The target, a DUF5615 domain-containing protein from Terriglobia: MRARLLADADLRYGIVRGLRRREPTVDFQPSQRLIADGVEDPDVLALAAGLERVLVSHDFRTMPGHFYRFLEFRQSPGVILIPQMMPIGQAVEELQMAWACKEAEEFRNQITYLPL

The starting design, a 94-residue minibinder: DEKKELRKFLLELYKLYRKERQAYMEKNPDEDEPSPEFIEEMYNVFIDKLREYAKENDNELAFEAVDFFDEFFKNYGKKKGPPPVLVKLLKLLQ

Co-folded model of the target and the binder:
């Protein structure tokens, strides 16, 4: 079973577009239609968990702390962290590899850091 | 299971390629992409490592992966590195 993905509000859209182009069957939901202004990291983790989607984010600074606190009370489909400065082509390749290599269950309750 | 372990091994081969490509580009800063000779070498390394893995683990799927890698290299050659082939293999193992 392939992971379903949710793009955090700050994820560069070129990554979403790039992966969809390479993998037309990927279920990668952009965040703009689902995340209201002012949604904080704990709320976005709850949203991703409710949707059964792995959250894809650039937030290396605060997301790990929020994620591990979230896990104290609730299961998570997981988080994938991509450096903001990673070139789009590289980010798409790394994300494609992670998505192809791992089943959805293998992302649960952990952070997958890119590059792999 | 055999599929899961082979997928893990294929991921390690991807990491190897990424490391070797980075080292190559650092030594060849005037080049935009790796040479055809480097690409061929990496395919040969991958084929040898897959074959070795298949023997060590008595893994029929890994032997099939060797054949797949060899056929792809013969047909699509020296222009692309191993990662597109690895993605194709990973999707077939799902």
């Amino acid at each position: 079973m392939r992971a379903r993905l949710l793009a955090d509000a700050d994820l560069r859209y070129g990554i979403v577009r790039g992966l969809r182009r390479r993998e037309p069957t990927v279920d990668f939901q952009p965040s703009q239609r689902l995340i209201a202004d002012g949604v904080e990291d704990p709320d976005v983790l709850a949203l991703a968990a409710g949707l059964e989607r792995v959250l894809v984010s650039h937030d290396f600074r605060t997301m790990p702390g929020h994620f591990y606190r979230f896990l104290e009370f609730r299961q998570s489909p997981g988080v994938i962290l991509i450096p903001q400065m990673m070139p789009i082509g590289q980010a798409v390749e790394e994300l494609q590899m992670a998505w192809a290599c791992k089943e959805a269950e293998e992302f649960r309750n952990q952070i997958t850091y890119l590059p792999l | 299971d055999e599929k899961k372990e082979l997928r893990k091994f294929l991921l390690e081969l991807y990491k190897l390629y990424r490391k070797e490509r980075q080292a190559y580009m650092e030594k060849n800063p005037d080049e935009d992409e790796p040479s055809p000779e480097f690409i061929e070498e990496m395919y040969n390394v991958f084929i040898d490592k897959l074959r070795e893995y298949a023997k060590e683990n008595d893994n029929e799927l890994a032997f099939e992966a060797v054949d797949f890698f060899d056929e792809f290299f013969k047909n699509y050659g020296k222009k692309k590195g191993p990662p597109p082939v690895l993605v194709k293999l990973l999707k077939l193992l799902q």

The site centred on target residues 93 to 106, where nonpolar M97, A100 and C101 lay between two acidic pairs, E93/E94 and E103/E106. Target R2, E23 and L116 completed it, and the binder faced it with helices 1 and 4. All structures and outcomes here came from a structure prediction model, so real binding may differ. Mutations were made in the binder, always on the best design so far, the parent sequence.

## Trial 1: position 74

K to E at position 74 reversed a helix 3 charge that had no steady target contact. Predicted binding stayed about the same, as suited a position outside the interface, and the parent sequence was kept.

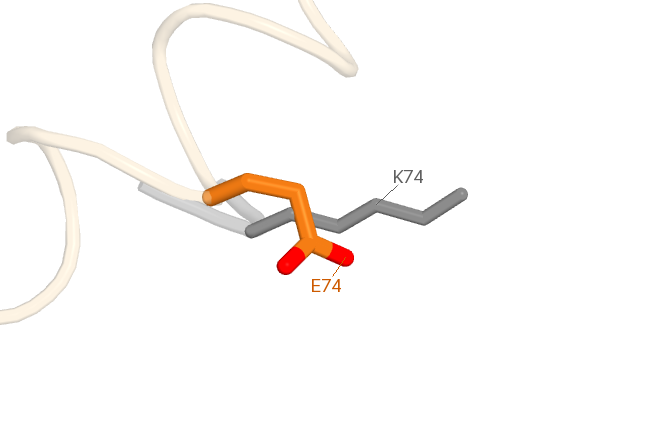
K to E at position 74, with the old side chain gray, the new one orange and no target residues (blue in other close-ups) near enough to draw. Here and below, any dashes link polar atoms that lie close in one sampled model; the text follows the consensus of the predictions, so the two can differ.

## Trial 2: positions 4 and 90

K to S at position 4 came with L to I at position 90. K4 had grazed target E106, while L90 rested on target A100 and C101. The variant was expected to be a weaker binder. It could not be placed reliably, leaving the cause unclear.

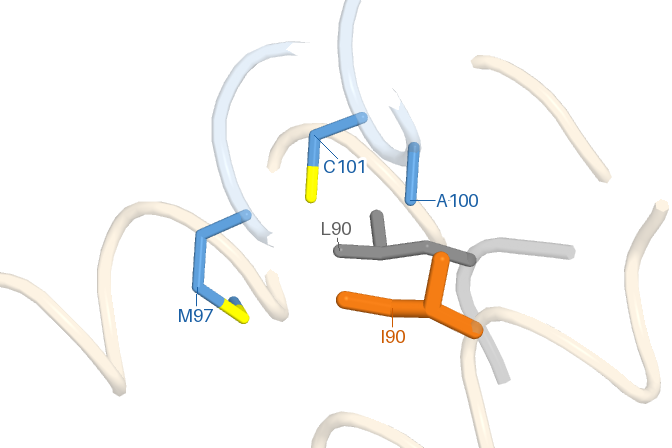
L to I at position 90, beside target M97, A100 and C101.

## Trial 3: positions 7 and 18

R to T at position 7 and R to W at position 18 replaced helix 1 arginines paired with target E103/E106 and E94, respectively. A much weaker binder was predicted, with no dependable pose. Losing positive charge opposite both acidic patches was a plausible cause.

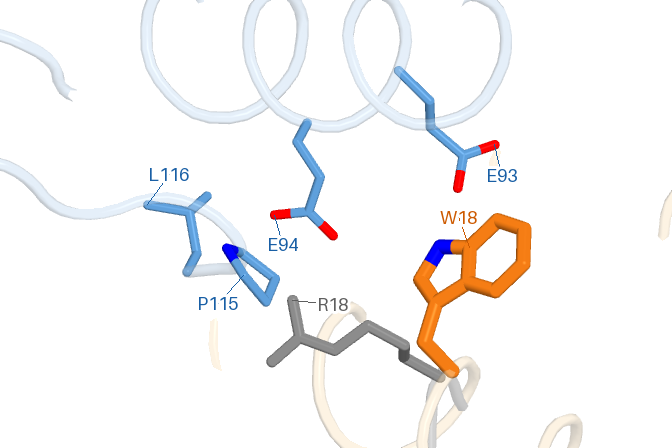
R to W at position 18, overlaid on the parent pose, with target E93, E94, P115 and L116.

## Trial 4: positions 15 and 94

K to Y at position 15 was paired with Q to F at position 94. K15 had touched target L116, and terminal Q94 had hydrogen-bonded to target R2. Expected binding weakened and the placement became uncertain. Phenylalanine could not make that side-chain bond, which may have contributed.

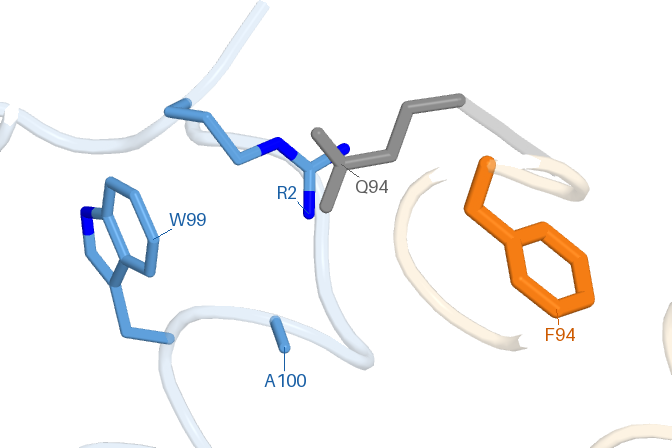
Q to F at position 94, near target R2, W99 and A100.

## Trial 5: positions 11 and 94

L to N at position 11 and Q to A at position 94 altered the contacts with target C101/L116 and R2, respectively. This was expected to be a much weaker binder. No clear pose emerged, but polar asparagine probably suited that greasy patch poorly.

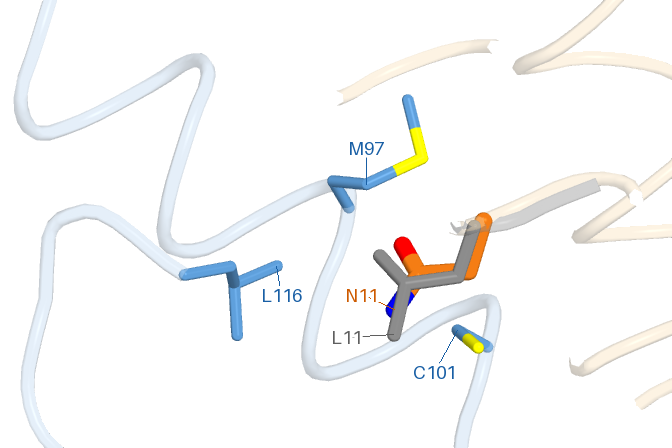
L to N at position 11, overlaid on the parent pose, with target M97, C101 and L116.

## Trial 6: positions 4 and 18

K to N at position 4, near target E106, accompanied R to K at position 18, where arginine had held target E94 and the L116 backbone. The prediction was a weaker binder, without a reliable pose. Lysine kept the charge but perhaps could not bridge both partners.

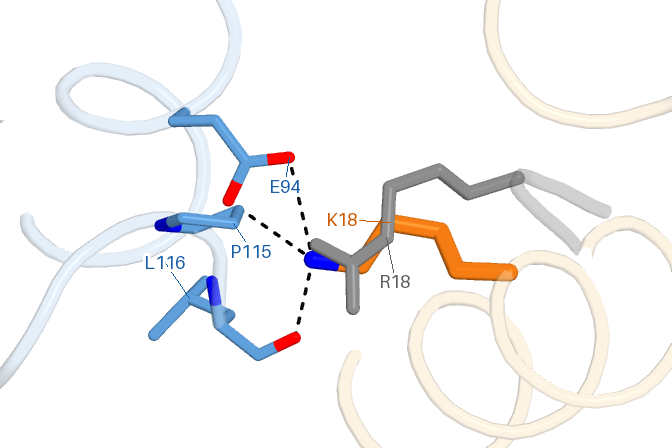
R to K at position 18, facing target E94, P115 and L116.

## Trial 7: positions 11 and 68

L to I at position 11 reshaped the side chain against target C101 and L116, while F to V at position 68 lay off the interface in helix 3. Expected to be a stronger binder, this became the parent sequence. I11 met target M97 and C101, and V68 still made no steady contact. Either a better local fit or altered packing within the binder could have been responsible.

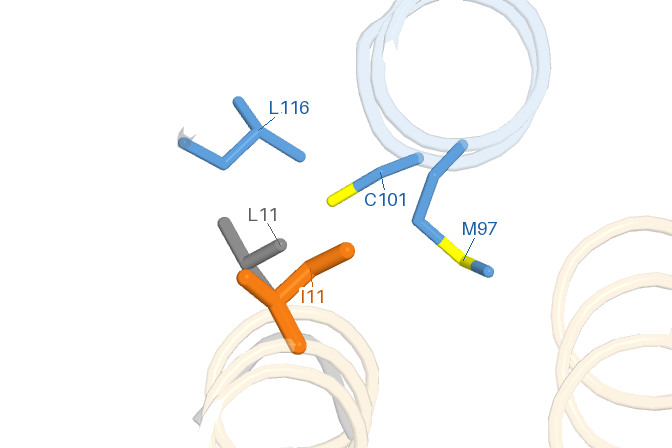
L to I at position 11, with target M97, C101 and L116.

## Trial 8: position 14

Y to F at position 14 removed the hydroxyl from a helix 1 tyrosine that hydrogen-bonded to target E93 and E94 and lay against M97. Predicted binding fell sharply. The ring kept those neighbours and reached target L116, but its hydrogen bonds vanished, and binder I11, K91 and Q94 also lost contacts. The hydroxyl apparently steadied the interface in this particular parent sequence.

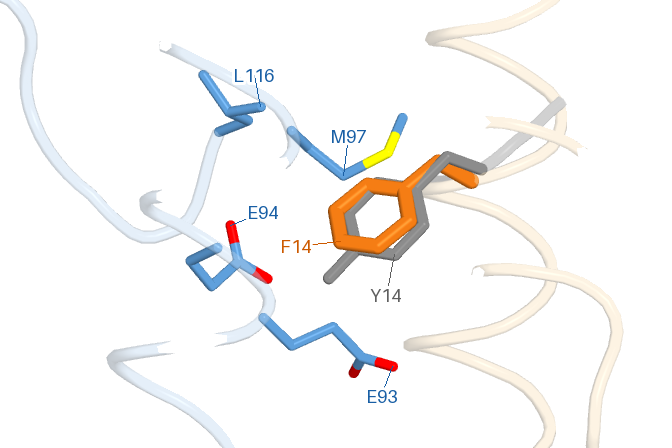
Y to F at position 14, among target E93, E94, M97 and L116.

## Trial 9: positions 11 and 91

I to S at position 11 came with K to R at position 91. I11 had covered target M97 and C101, and K91 had formed a salt bridge with target E23. A far weaker binder was expected, with no trustworthy placement. As with asparagine, polarity at position 11 was the suspect, though neither trial isolated it.

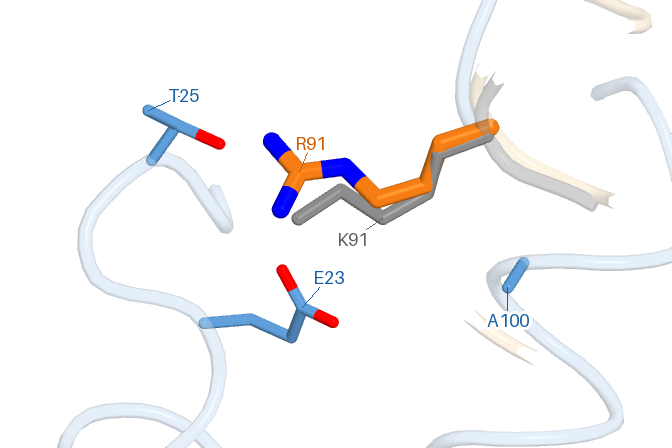
K to R at position 91, overlaid on the parent pose, with target E23, T25 and A100.

## Trial 10: positions 14 and 91

Y to L at position 14 and K to Y at position 91 changed the partners of target E93/E94 and E23. The variant was expected to bind much more weakly, and its pose was unresolved. Losing the ring at 14, or polar contacts on both helices, might explain it.

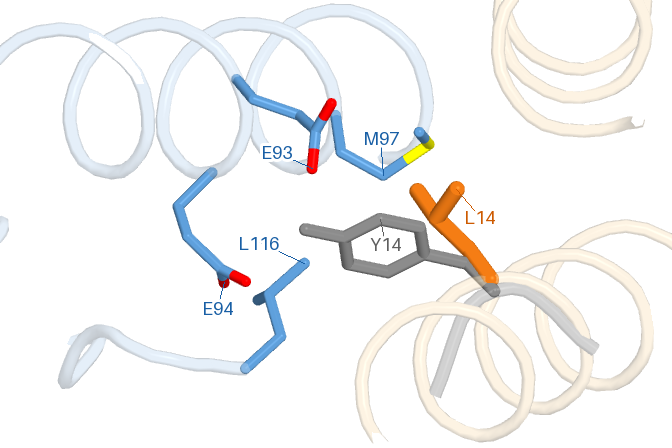
Y to L at position 14, overlaid on the parent pose, with target E93, E94, M97 and L116.

## Trial 11: positions 46 and 83

F to L at position 46, off the interface in helix 2, joined P to V at position 83, where helix 4 touched target E93. The pair gave a stronger predicted binder and was carried forward. V83 still touched E93, while binder I11 and V87 lost contact with target M97. The contacts did not explain the gain.

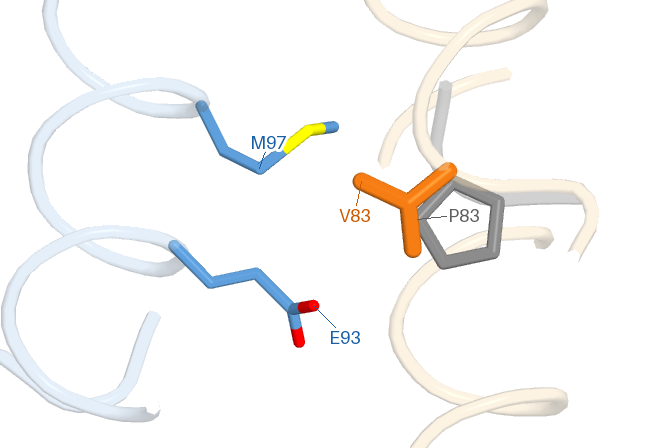
P to V at position 83, beside target E93 and M97.

## Trial 12: position 90

L to G at position 90 removed a helix 4 side chain lying on target M97, A100 and C101. The result was expected to be a much stronger binder and became the parent sequence. G90 only brushed A100 and C101, but binder K4 now settled against target E106, and R7 against target C101 and E103. Glycine usually costs helix stability, yet here shedding bulk probably let the binder sit closer.

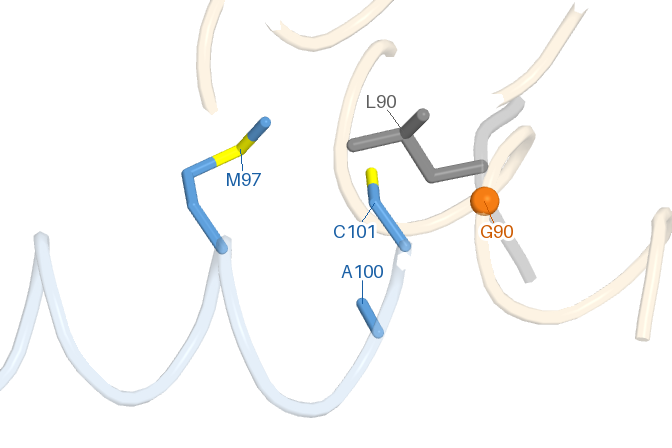
L to G at position 90, opposite target M97, A100 and C101.

## Trial 13: positions 7 and 94

R to W at position 7 was combined with Q to D at position 94. R7 had engaged target C101, E103 and E106, and Q94 now hydrogen-bonded to the target backbone at W99 and A100. Expected binding dropped steeply. W7 kept packing but lost the salt bridges and hydrogen bond, while D94 paired with target R2 but sat near E103. Both mutations likely spoiled the charge match.

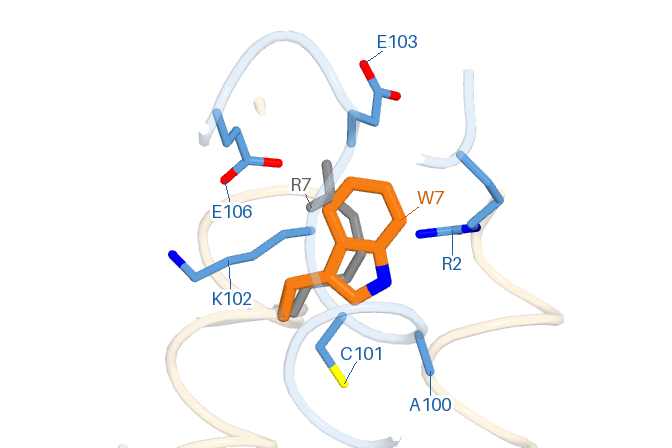
R to W at position 7, with target residues including C101, E103 and E106.

## Trial 14: positions 15 and 94

K to Y at position 15, against target L116, came with Q to K at position 94, the partner of the target's W99/A100 backbone. A much weaker binder was predicted. Y15 hardly reached L116, K94 lay against target R2 without the backbone bonds, and binder V87 and K91 lost contacts with target A100. The end of helix 4 had probably loosened.

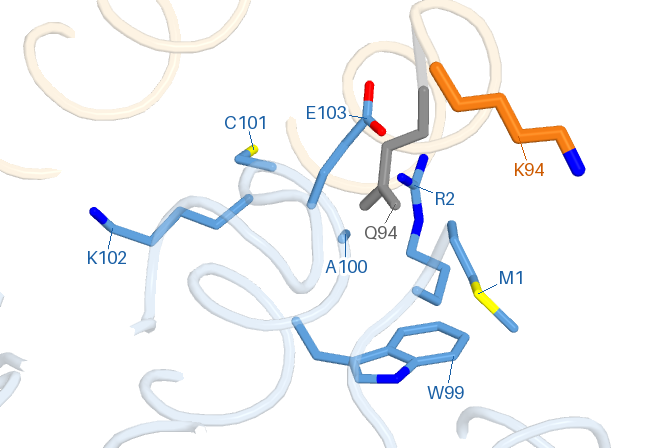
Q to K at position 94, with target residues including R2, W99 and A100.

## Trial 15: positions 14 and 21

Y to R at position 14 replaced the ring against target E93, E94, M97 and L116, and R to L at position 21 replaced a salt-bridge partner of E93. This was expected to be a far weaker binder. R14 paired with both glutamates but lost L116, and L21 made no lasting contact. The new salt bridges apparently could not offset those losses.

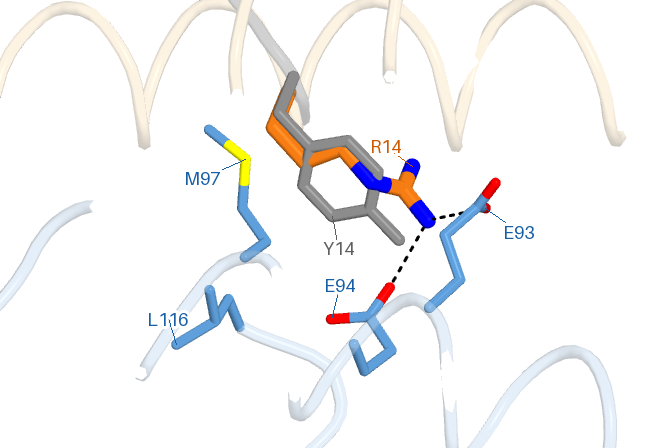
Y to R at position 14, among target E93, E94, M97 and L116.

## Trial 16: position 87

V to T at position 87 introduced a hydroxyl where helix 4 met target Q96, M97 and A100. Predicted binding was essentially unchanged, so valine stayed. T87 added a hydrogen bond to Q96 and kept the packing, probably because its shape resembled valine's.

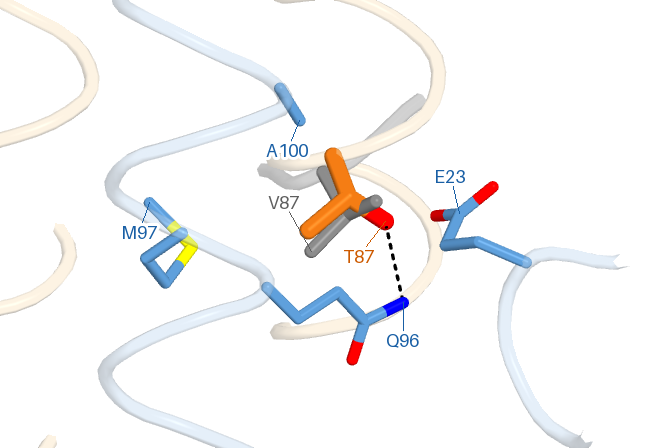
V to T at position 87, near target E23, Q96, M97 and A100.

## Trial 17: positions 14 and 91

Y to F at position 14 returned alongside K to L at position 91. Y14 had hydrogen-bonded to target E93 and E94, while K91 touched target R2, E23, W99 and A100. An about equally strong binder was expected, and the parent sequence stood. F14 kept its packing without the hydrogen bonds. L91 lost E23 but kept the other neighbours and its backbone bond to A100. The hydroxyl was dispensable here, unlike in trial 8, perhaps because of the intervening mutations or L91 itself.

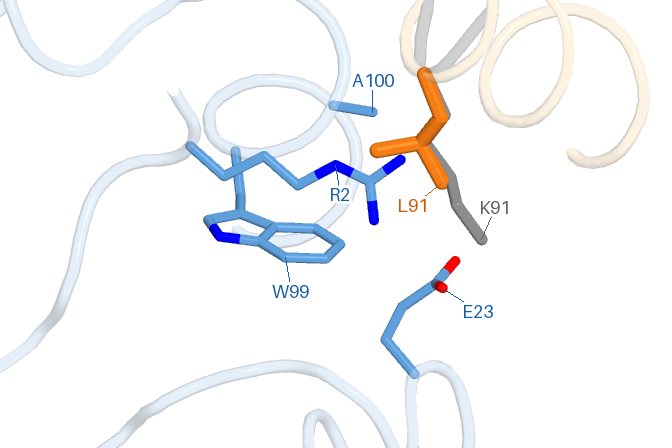
K to L at position 91, beside target R2, E23, W99 and A100.

## What the predictions favored

The best design came from trial 12, carried I11, L46, V68, V83 and G90, and was expected to be a much stronger binder than the start: DEKKELRKFLIELYKLYRKERQAYMEKNPDEDEPSPEFIEEMYNVLIDKLREYAKENDNELAFEAVDVFDEFFKNYGKKKGPVPVLVKLGKLLQ

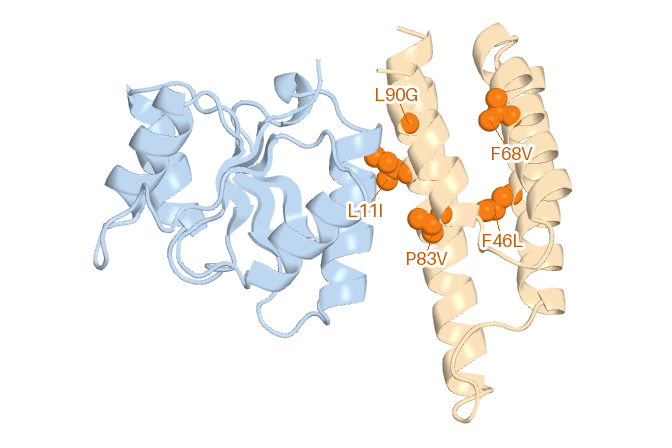
The final complex, with the target pale blue, the binder pale orange and the mutated side chains as orange spheres.

On binder helix 1, the predictions favored arginines facing the target's acids: R7 for E103/E106, R18 for E94 and R21 for E93. Between them, nonpolar I11 covered target C101 and L116, and an aromatic ring at 14 covered M97, with tyrosine the safer choice.

On helix 4, they favored compact side chains over target M97 and A100: valine at 83, valine or threonine at 87 and, most clearly, glycine at 90. Position 91 seemed to need packing more than charge, while binder Q94 supplied hydrogen bonds to the target backbone.

The things to avoid were bulk at 90, polarity at 11, a nonaromatic residue at 14, and replacing those arginines or Q94. Apart from the first, these warnings came from paired mutations, so each position's share remained an inference.